# Shaping a minibinder against NADH-quinone oxidoreductase subunit E

The target was bacterial NADH-quinone oxidoreductase subunit E, a component of respiratory complex I, and the starting binder was a helical protein of 77 residues. All structures and binding outcomes here were predicted by a computer model, and none was measured.

Target sequence: MKAAPSEEKLLKILEILDRYDRQPSKLIPILQDVQKAYQYLPEDLLAYVAASLEIPAARVYGVATFYSFFALEPKGKHVIRLCDGTACHVKDSIPILNAIRDHLGLHGKQKTTHDMQFTVETVACLGACGLAPVMVVNEQVHGAMTPAKAVDVVKTLEKEETAAMEDM

Starting binder sequence: DRYRRRIEVVGMRLFPIAFRKMGGDPKEIARKLRRMERAALRSPSFFREMRRLAEEAESMSASELRRELERMARLAQ

Co-folded model of the target and the binder:
């Protein structure tokens, strides 16, 4: 995942660093403001912040991984959540997860598509165990999912995004 | 003032590419880039070369990028 940030976002990050006078003691508020502007904190951005503050990169990374409110991975426009808890029978949701990830070209630890349209993640419980296997897309609950049905939901969203982007 | 900011943006585009491709100590990468930024303030032609490097860096191999950064950092002295 190698999305280049916009010039506007880079200018904002530079402004944030200047606002705090690049003080190491301001690391947490710096990261909070940078995350608001950049949406997440990738390792190369954390390394840049560390170099700018003249502190070890390991310290910055440690802070960013310690606090749960820091996002180390991007979130896409459409967030797909699958339940992987005991009540939802993990074995039933794994084929669904794999089918969606394969369709979207997501490999390894990647959760978000390169074009920032989709994020696929798992959660312990969605609170809808009677509808299992459950998939939530943009707060809409989809019960009784199968791999084929889940891919169809994603395809519908992709078609809507393509239609919205085409010159009409 | 706006020229200085444009130089800083180019350095900030180049930093993550250099860090990802070459690895190493981010502090050393940053020092090299800051030297180049100072040279760019004094020389518009140096800035144009630095900007071209930033535009091409993603398509370069790690060895090509290292060599170009070393060359430009040397010129910046």
């Amino acid at each position: 995942m190698k999305a280049a940030p916009s010039e506007e976002k880079l200018l904002k990050i530079l402004e944030i660093l200047d606002r705090y006078d690049r003080q190491p003691s301001k690391l947490i508020p710096i990261l909070q403001d940078v995350q608001k502007a950049y949406q997440y904190l990738p390792e190369d951005l954390l390394a840049y912040v560390a170099a700018s503050l003249e502190i070890p990169a390991a310290r910055v990374y440690g802070v960013a991984t310690f606090y749960s409110f820091f996002a180390l991975e991007p979130k896409g426009k459409h967030v797909i959540r699958l339940c992987d808890g005991t009540a939802c029978h993990v074995k039933d949701s794994i084929p669904i997860l794999n089918a969606i990830r394969d369709h979207l070209g997501l490999h390894g630890k990647q959760k978000t598509t390169h074009d920032m349209q989709f994020t696929v993640e798992t959660v312990a419980c969605l609170g809808a165990c009677g509808l299992a296997p459950v998939m939530v897309v943009n707060e809409q609950v989809h019960g009784a999912m199968t791999p084929a049905k889940a891919v169809d939901v994603v395809k519908t969203l992709e078609k809507e995004e393509t239609a919205a982007m085409e010159d009409m | 003032d706006r020229y200085r900011r444009r130089i800083e943006v180019v350095g900030m585009r180049l930093f993550p590419i250099a860090f990802r491709k070459m690895g190493g100590d981010p502090k050393e990468i940053a020092r090299k880039l800051r030297r180049m930024e100072r040279a760019a303030l004094r020389s518009p032609s140096f800035f144009r070369e630095m900007r071209r490097l930033a535009e091409e860096a993603e398509s370069m191999s790690a060895s090509e990028l290292r060599r170009e950064l070393e060359r430009m950092a040397r010129l910046a002295q």

The binder rested mainly on its first helix. Its R5, V9, M12 and R13 met a greasy target patch built from L10, L11, I13, L14 and Y48, with R5 also forming a salt bridge to target D18. Farther along, binder F15, P16, F19 and R20 faced the target stretch from E43 to Y48. From the second helix, P26 leaned on target A47.

Each step below made one or two substitutions in the best design so far.

## Step 1: R13N

Binder R13 hydrogen-bonded to the backbone of target P5 and lay against L10. With R13N in place, predicted binding fell sharply.

The model could no longer place the binder reliably. Asparagine can also donate hydrogen bonds, but it was probably too short to reach that backbone while covering L10.

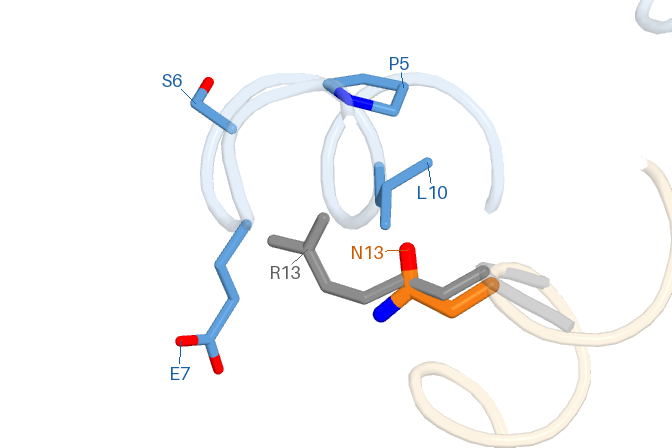
R13N near target P5, S6, E7 and L10, with the old side chain in gray, the new one in orange and target residues in blue. In every panel, a dashed line is a polar contact in that particular model; only those that persist from model to model count as bonds in the text.

## Step 2: F19A

The ring of binder F19 covered target E43, D44 and A47. If I had to sum up the prediction for F19A, it'd be much worse.

No dependable bound arrangement emerged. Trimming the ring to a methyl group likely removed too much contact surface from this end of the first helix.

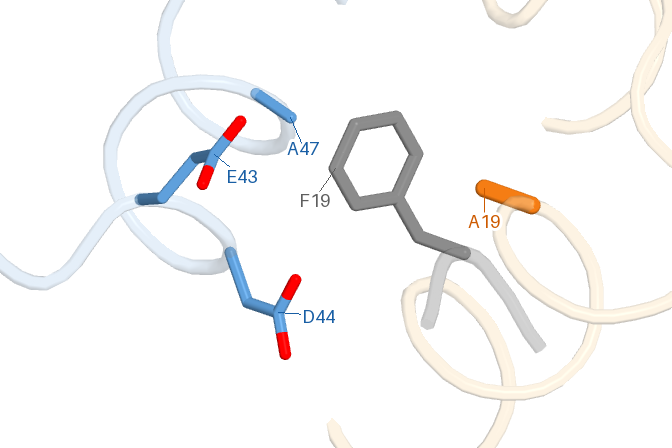
F19A beside target E43, D44 and A47.

## Step 3: F19H+A30M

The same F19 became histidine, while A30, which only grazed target A51 from the binder's second helix, became methionine. The computed verdict on F19H+A30M was a gain, making this the best design so far.

H19 just brushed target D44, A47 and Y61, but M30 settled against Y48 and A51. Binder K27 also met target E54, and binder R34 came near the similarly positive target R22. Methionine's longer hydrophobic reach plausibly helped, though this step could not divide the credit.

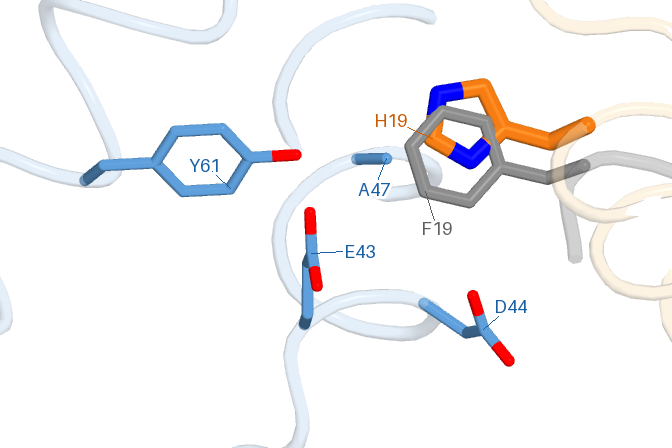
F19H among target E43, D44, A47 and Y61.

## Step 4: M12L+M30A

Binder M12 nestled among target L10, I13, L14 and Y48, and the newly added M30 touched Y48 and A51. The M12L+M30A variant's predicted affinity for the target decreased greatly.

Its placement became uncertain. Either reshaping position 12 or giving up the packing at position 30 could have been responsible, and the pair was dropped.

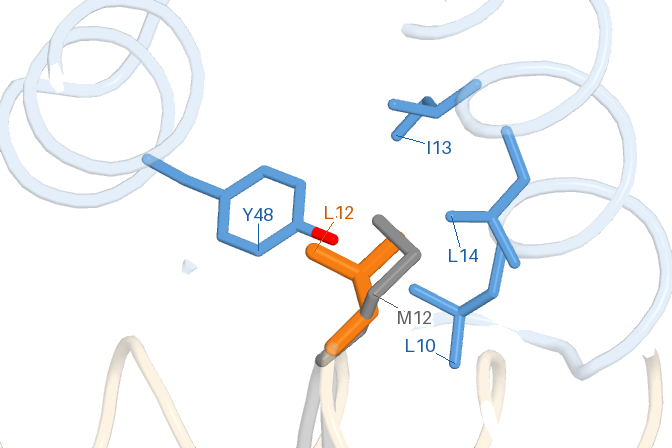
M12L surrounded by target L10, I13, L14 and Y48.

## Step 5: F15K+R34K

Binder F15 lay across target A47, Y48 and A51, while R34 on the second helix sat near target R22. With F15K+R34K in place, modelled binding fell steeply.

There was no trustworthy complex to inspect. Putting a charge on a nonpolar surface at position 15 seemed costly, and lysine at 34 kept the positive charge, but neither substitution was tested alone.

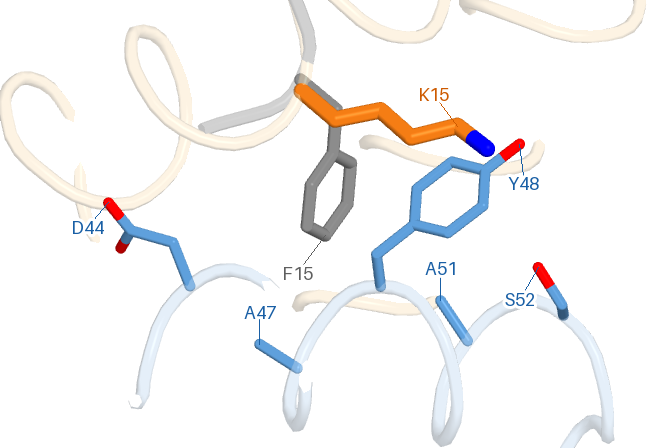
F15K, overlaid on the earlier design's pose, near target D44, A47, Y48, A51 and S52.

## Step 6: M12L

Binder M12, in contact with target L10, I13, L14 and Y48, now changed while M30 stayed. Summed up briefly, the prediction for M12L was far better, and it became the best design so far.

L12 touched the same four residues. Binder H19 gained packing against target A47, while binder V9 lost contact with target E7. Leucine, branched and less flexible than methionine, may have fitted the hollow more snugly. This variant differed from that of step 4 only at position 30, so M30A accounted for the earlier collapse and had masked a useful substitution.

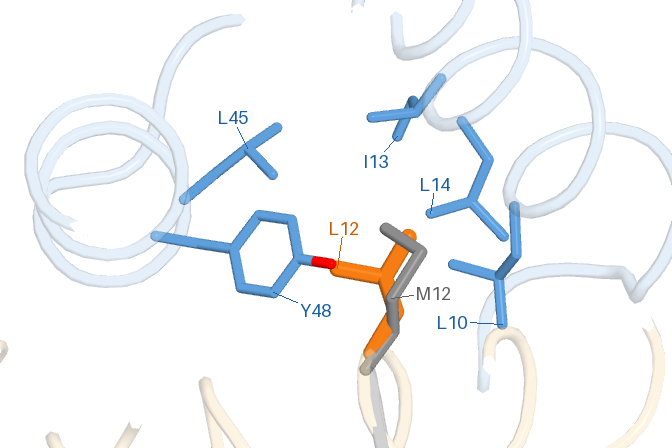
M12L among target L10, I13, L14, L45 and Y48.

## Step 7: E8H+F15R

On the binder's first helix, E8 rested on target L14, and F15 on A47 and Y48. For E8H+F15R, the model's verdict was a heavy loss.

The binder found no convincing position. Arginine's charged tip probably suited the nonpolar surface poorly, although E8H may have contributed.

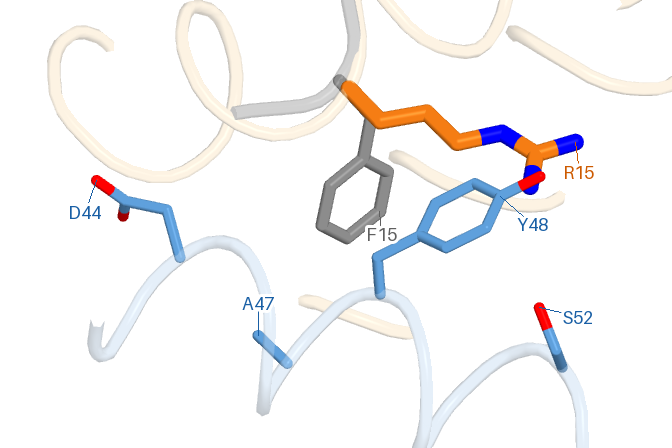
F15R, overlaid on the earlier design's pose, beside target D44, A47, Y48 and S52.

## Step 8: F15V

Here binder F15, the partner of target A47 and Y48, changed alone. The F15V variant's computed affinity decreased sharply.

Again the model could not settle on a complex. Valine is hydrophobic but short, suggesting that this position needed phenylalanine's reach and shape as well as its greasiness.

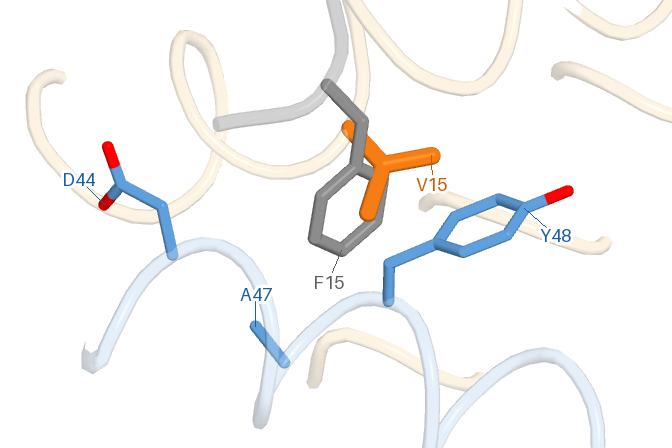
F15V facing target D44, A47 and Y48.

## Step 9: V9A+F15Y

Binder V9 sat against target L10 and L11, and F15 against A47 and Y48. With V9A+F15Y in place, expected binding fell a long way.

A9 only skimmed target L10, L11 and L14, whereas Y15 covered A47, Y48 and A51. Binder R5 lost its packing on target L11 and L14, and binder H19 lost a hydrogen bond to D44. Binder R6 gained a salt bridge to target E7, but binder E8 approached the likewise negative D18. These scattered changes suggested a shifted helix, without showing which substitution was responsible.

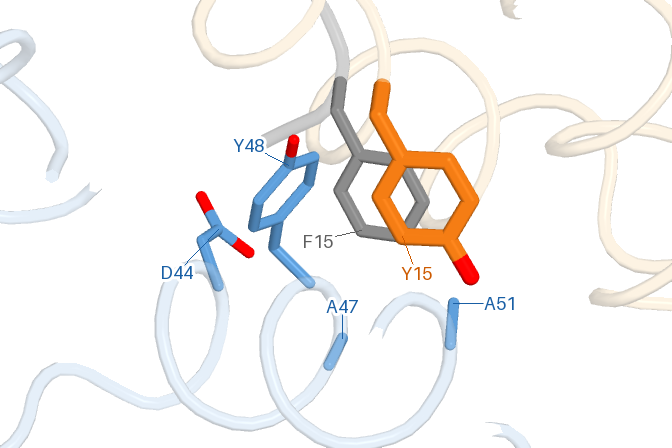
F15Y alongside target D44, A47, Y48 and A51.

## Step 10: P26F

Binder P26, in the second helix, leaned on target A47. My short summary of the P26F prediction would be far worse.

F26 instead contacted target A50, A51 and A57. Its bulk may have disturbed how the second helix sat, a reminder that new contacts need not mean a better fit.

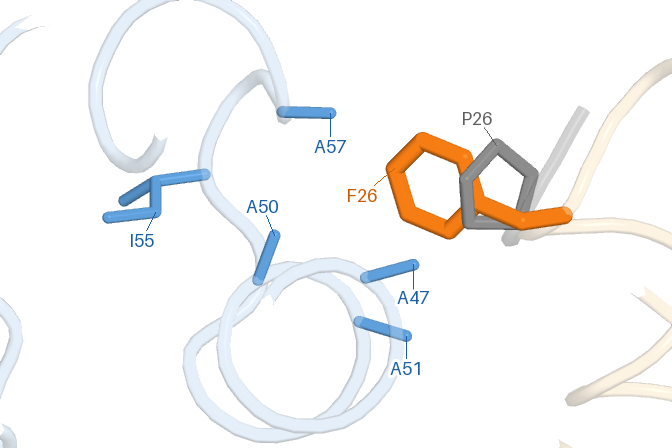
P26F near target A47, A50, A51, I55 and A57.

## Step 11: R20Y

Binder R20 formed a salt bridge from the first helix to target D44. The predicted verdict on R20Y was a loss.

Y20 hardly reached D44. A neutral ring cannot replace a charge pair, which likely explained the decline.

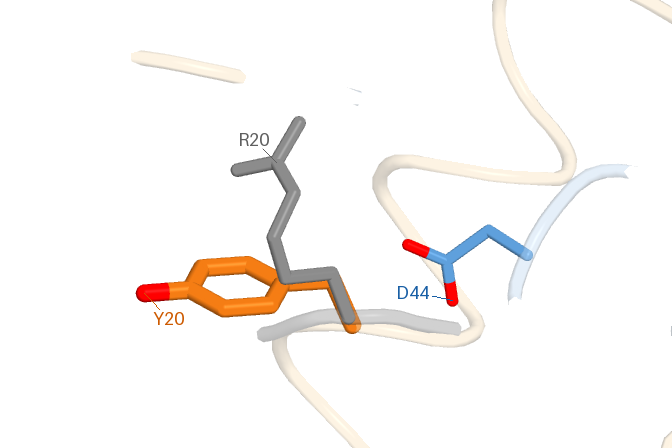
R20Y next to target D44.

## Step 12: F15W+R20N

Binder F15 covered target A47 and Y48, while R20 paired with D44. The F15W+R20N variant's modelled affinity decreased substantially.

W15 lay against target D44, A47 and Y48, but N20 only grazed M1 and D44. Binder R13 lost its hydrogen bond to target P5, and binder P26 came off A47. The larger ring may have pried the interface apart, though its effect could not be separated from the missing salt bridge.

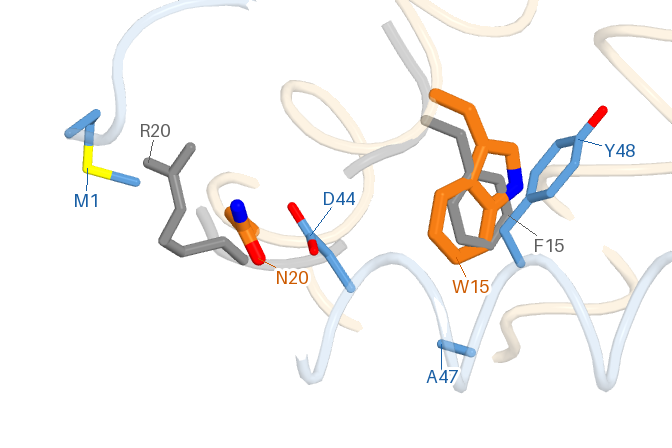
F15W+R20N with target M1, D44, A47 and Y48.

## Step 13: V9F+E58S

Binder V9 touched target L10 and L11, while E58, on the third helix, had no lasting target contact. With V9F+E58S in place, predicted binding fell drastically.

No reliable docking arrangement remained. Crowding by the new ring was a plausible cause, but E58S could also have affected the binder's own fold.

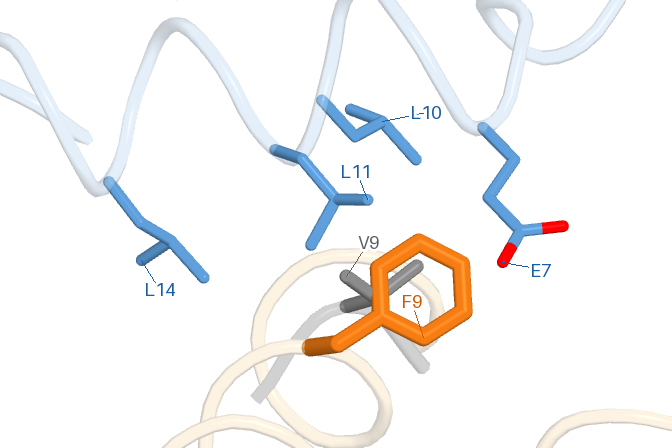
V9F beside target E7, L10, L11 and L14.

## Step 14: K27H

By now, K27 on the binder's second helix made no consistent contact with the target. In a word, the prediction for K27H was better, and this became the best design so far.

H27 rested against target E54 and hydrogen-bonded to the backbone of I55. Its compact ring apparently offered packing and a well-placed polar group where flexible lysine had found no firm hold.

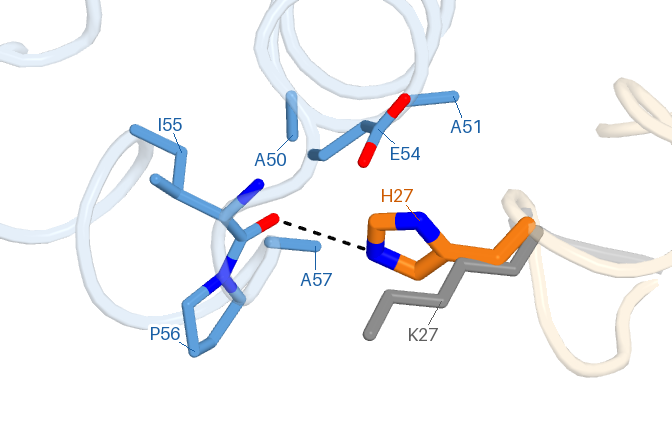
K27H near target A50, A51, E54, I55, P56 and A57.

## Step 15: V9A

Binder V9, still against target L10 and L11, now changed alone. The computed verdict on V9A was roughly neutral, and valine stayed.

A9 kept contact with target L11. Binder E8 gained a salt bridge to target R22, and binder H19 packed against D44, perhaps offsetting the smaller side chain. This tolerance pointed toward F15Y as the problem in step 9, although that design lacked H27.

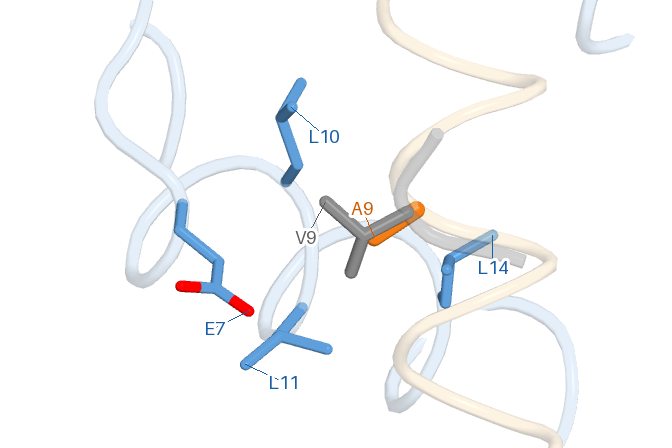
V9A facing target E7, L10, L11 and L14.

## Step 16: F15K+R20T

Binder F15 still lay on target A47 and Y48, while R20 now only brushed D44. The F15K+R20T variant's predicted affinity decreased severely.

The model gave no credible placement. As in step 5, lysine on a nonpolar surface was the likely culprit, though R20T could have shared the blame.

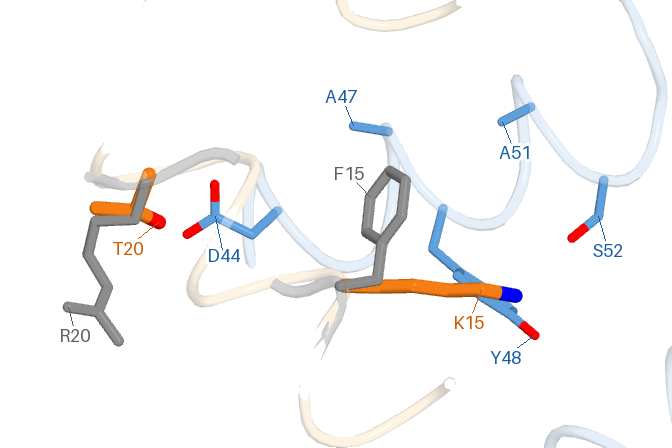
F15K+R20T, overlaid on the earlier design's pose, with target D44, A47, Y48, A51 and S52.

## What this target wants from a binder

The best design overall came from step 14 and carried M12L+F19H+K27H+A30M. It was predicted to bind far better than the start, with a confidently modelled interface.

Final binder sequence: DRYRRRIEVVGLRLFPIAHRKMGGDPHEIMRKLRRMERAALRSPSFFREMRRLAEEAESMSASELRRELERMARLAQ

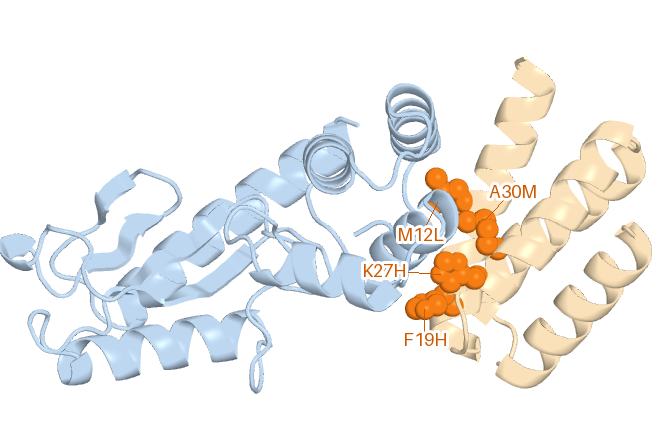
The final complex, with the target in pale blue, the binder in pale orange and side chains that differ from the start as orange spheres.

The predictions favored a closely fitted hydrophobic center: binder L12 among target L10, I13, L14 and Y48, binder F15 on A47 and Y48, and binder M30 on Y48 and A51. Every variant lacking F15 fared much worse, whether its replacement was charged, smaller or another aromatic, although only valine was tested alone.

Around that center, they favored polar side chains able to reach their partners. Binder R13 and H27 bonded to the target backbone at P5 and I55, binder H19 bonded to D44, and the unchanged R5 paired with D18. Arginine was also preferred to tyrosine at binder position 20, though its contact with D44 ended up faint.

Compact residues suited binder positions 9 and 26, with valine or alanine at the first and proline at the second. The predictions argued against a bulky ring at 26, and less certainly at 9, and against shortening position 13 to asparagine or cutting positions 19 and 30 down to alanine.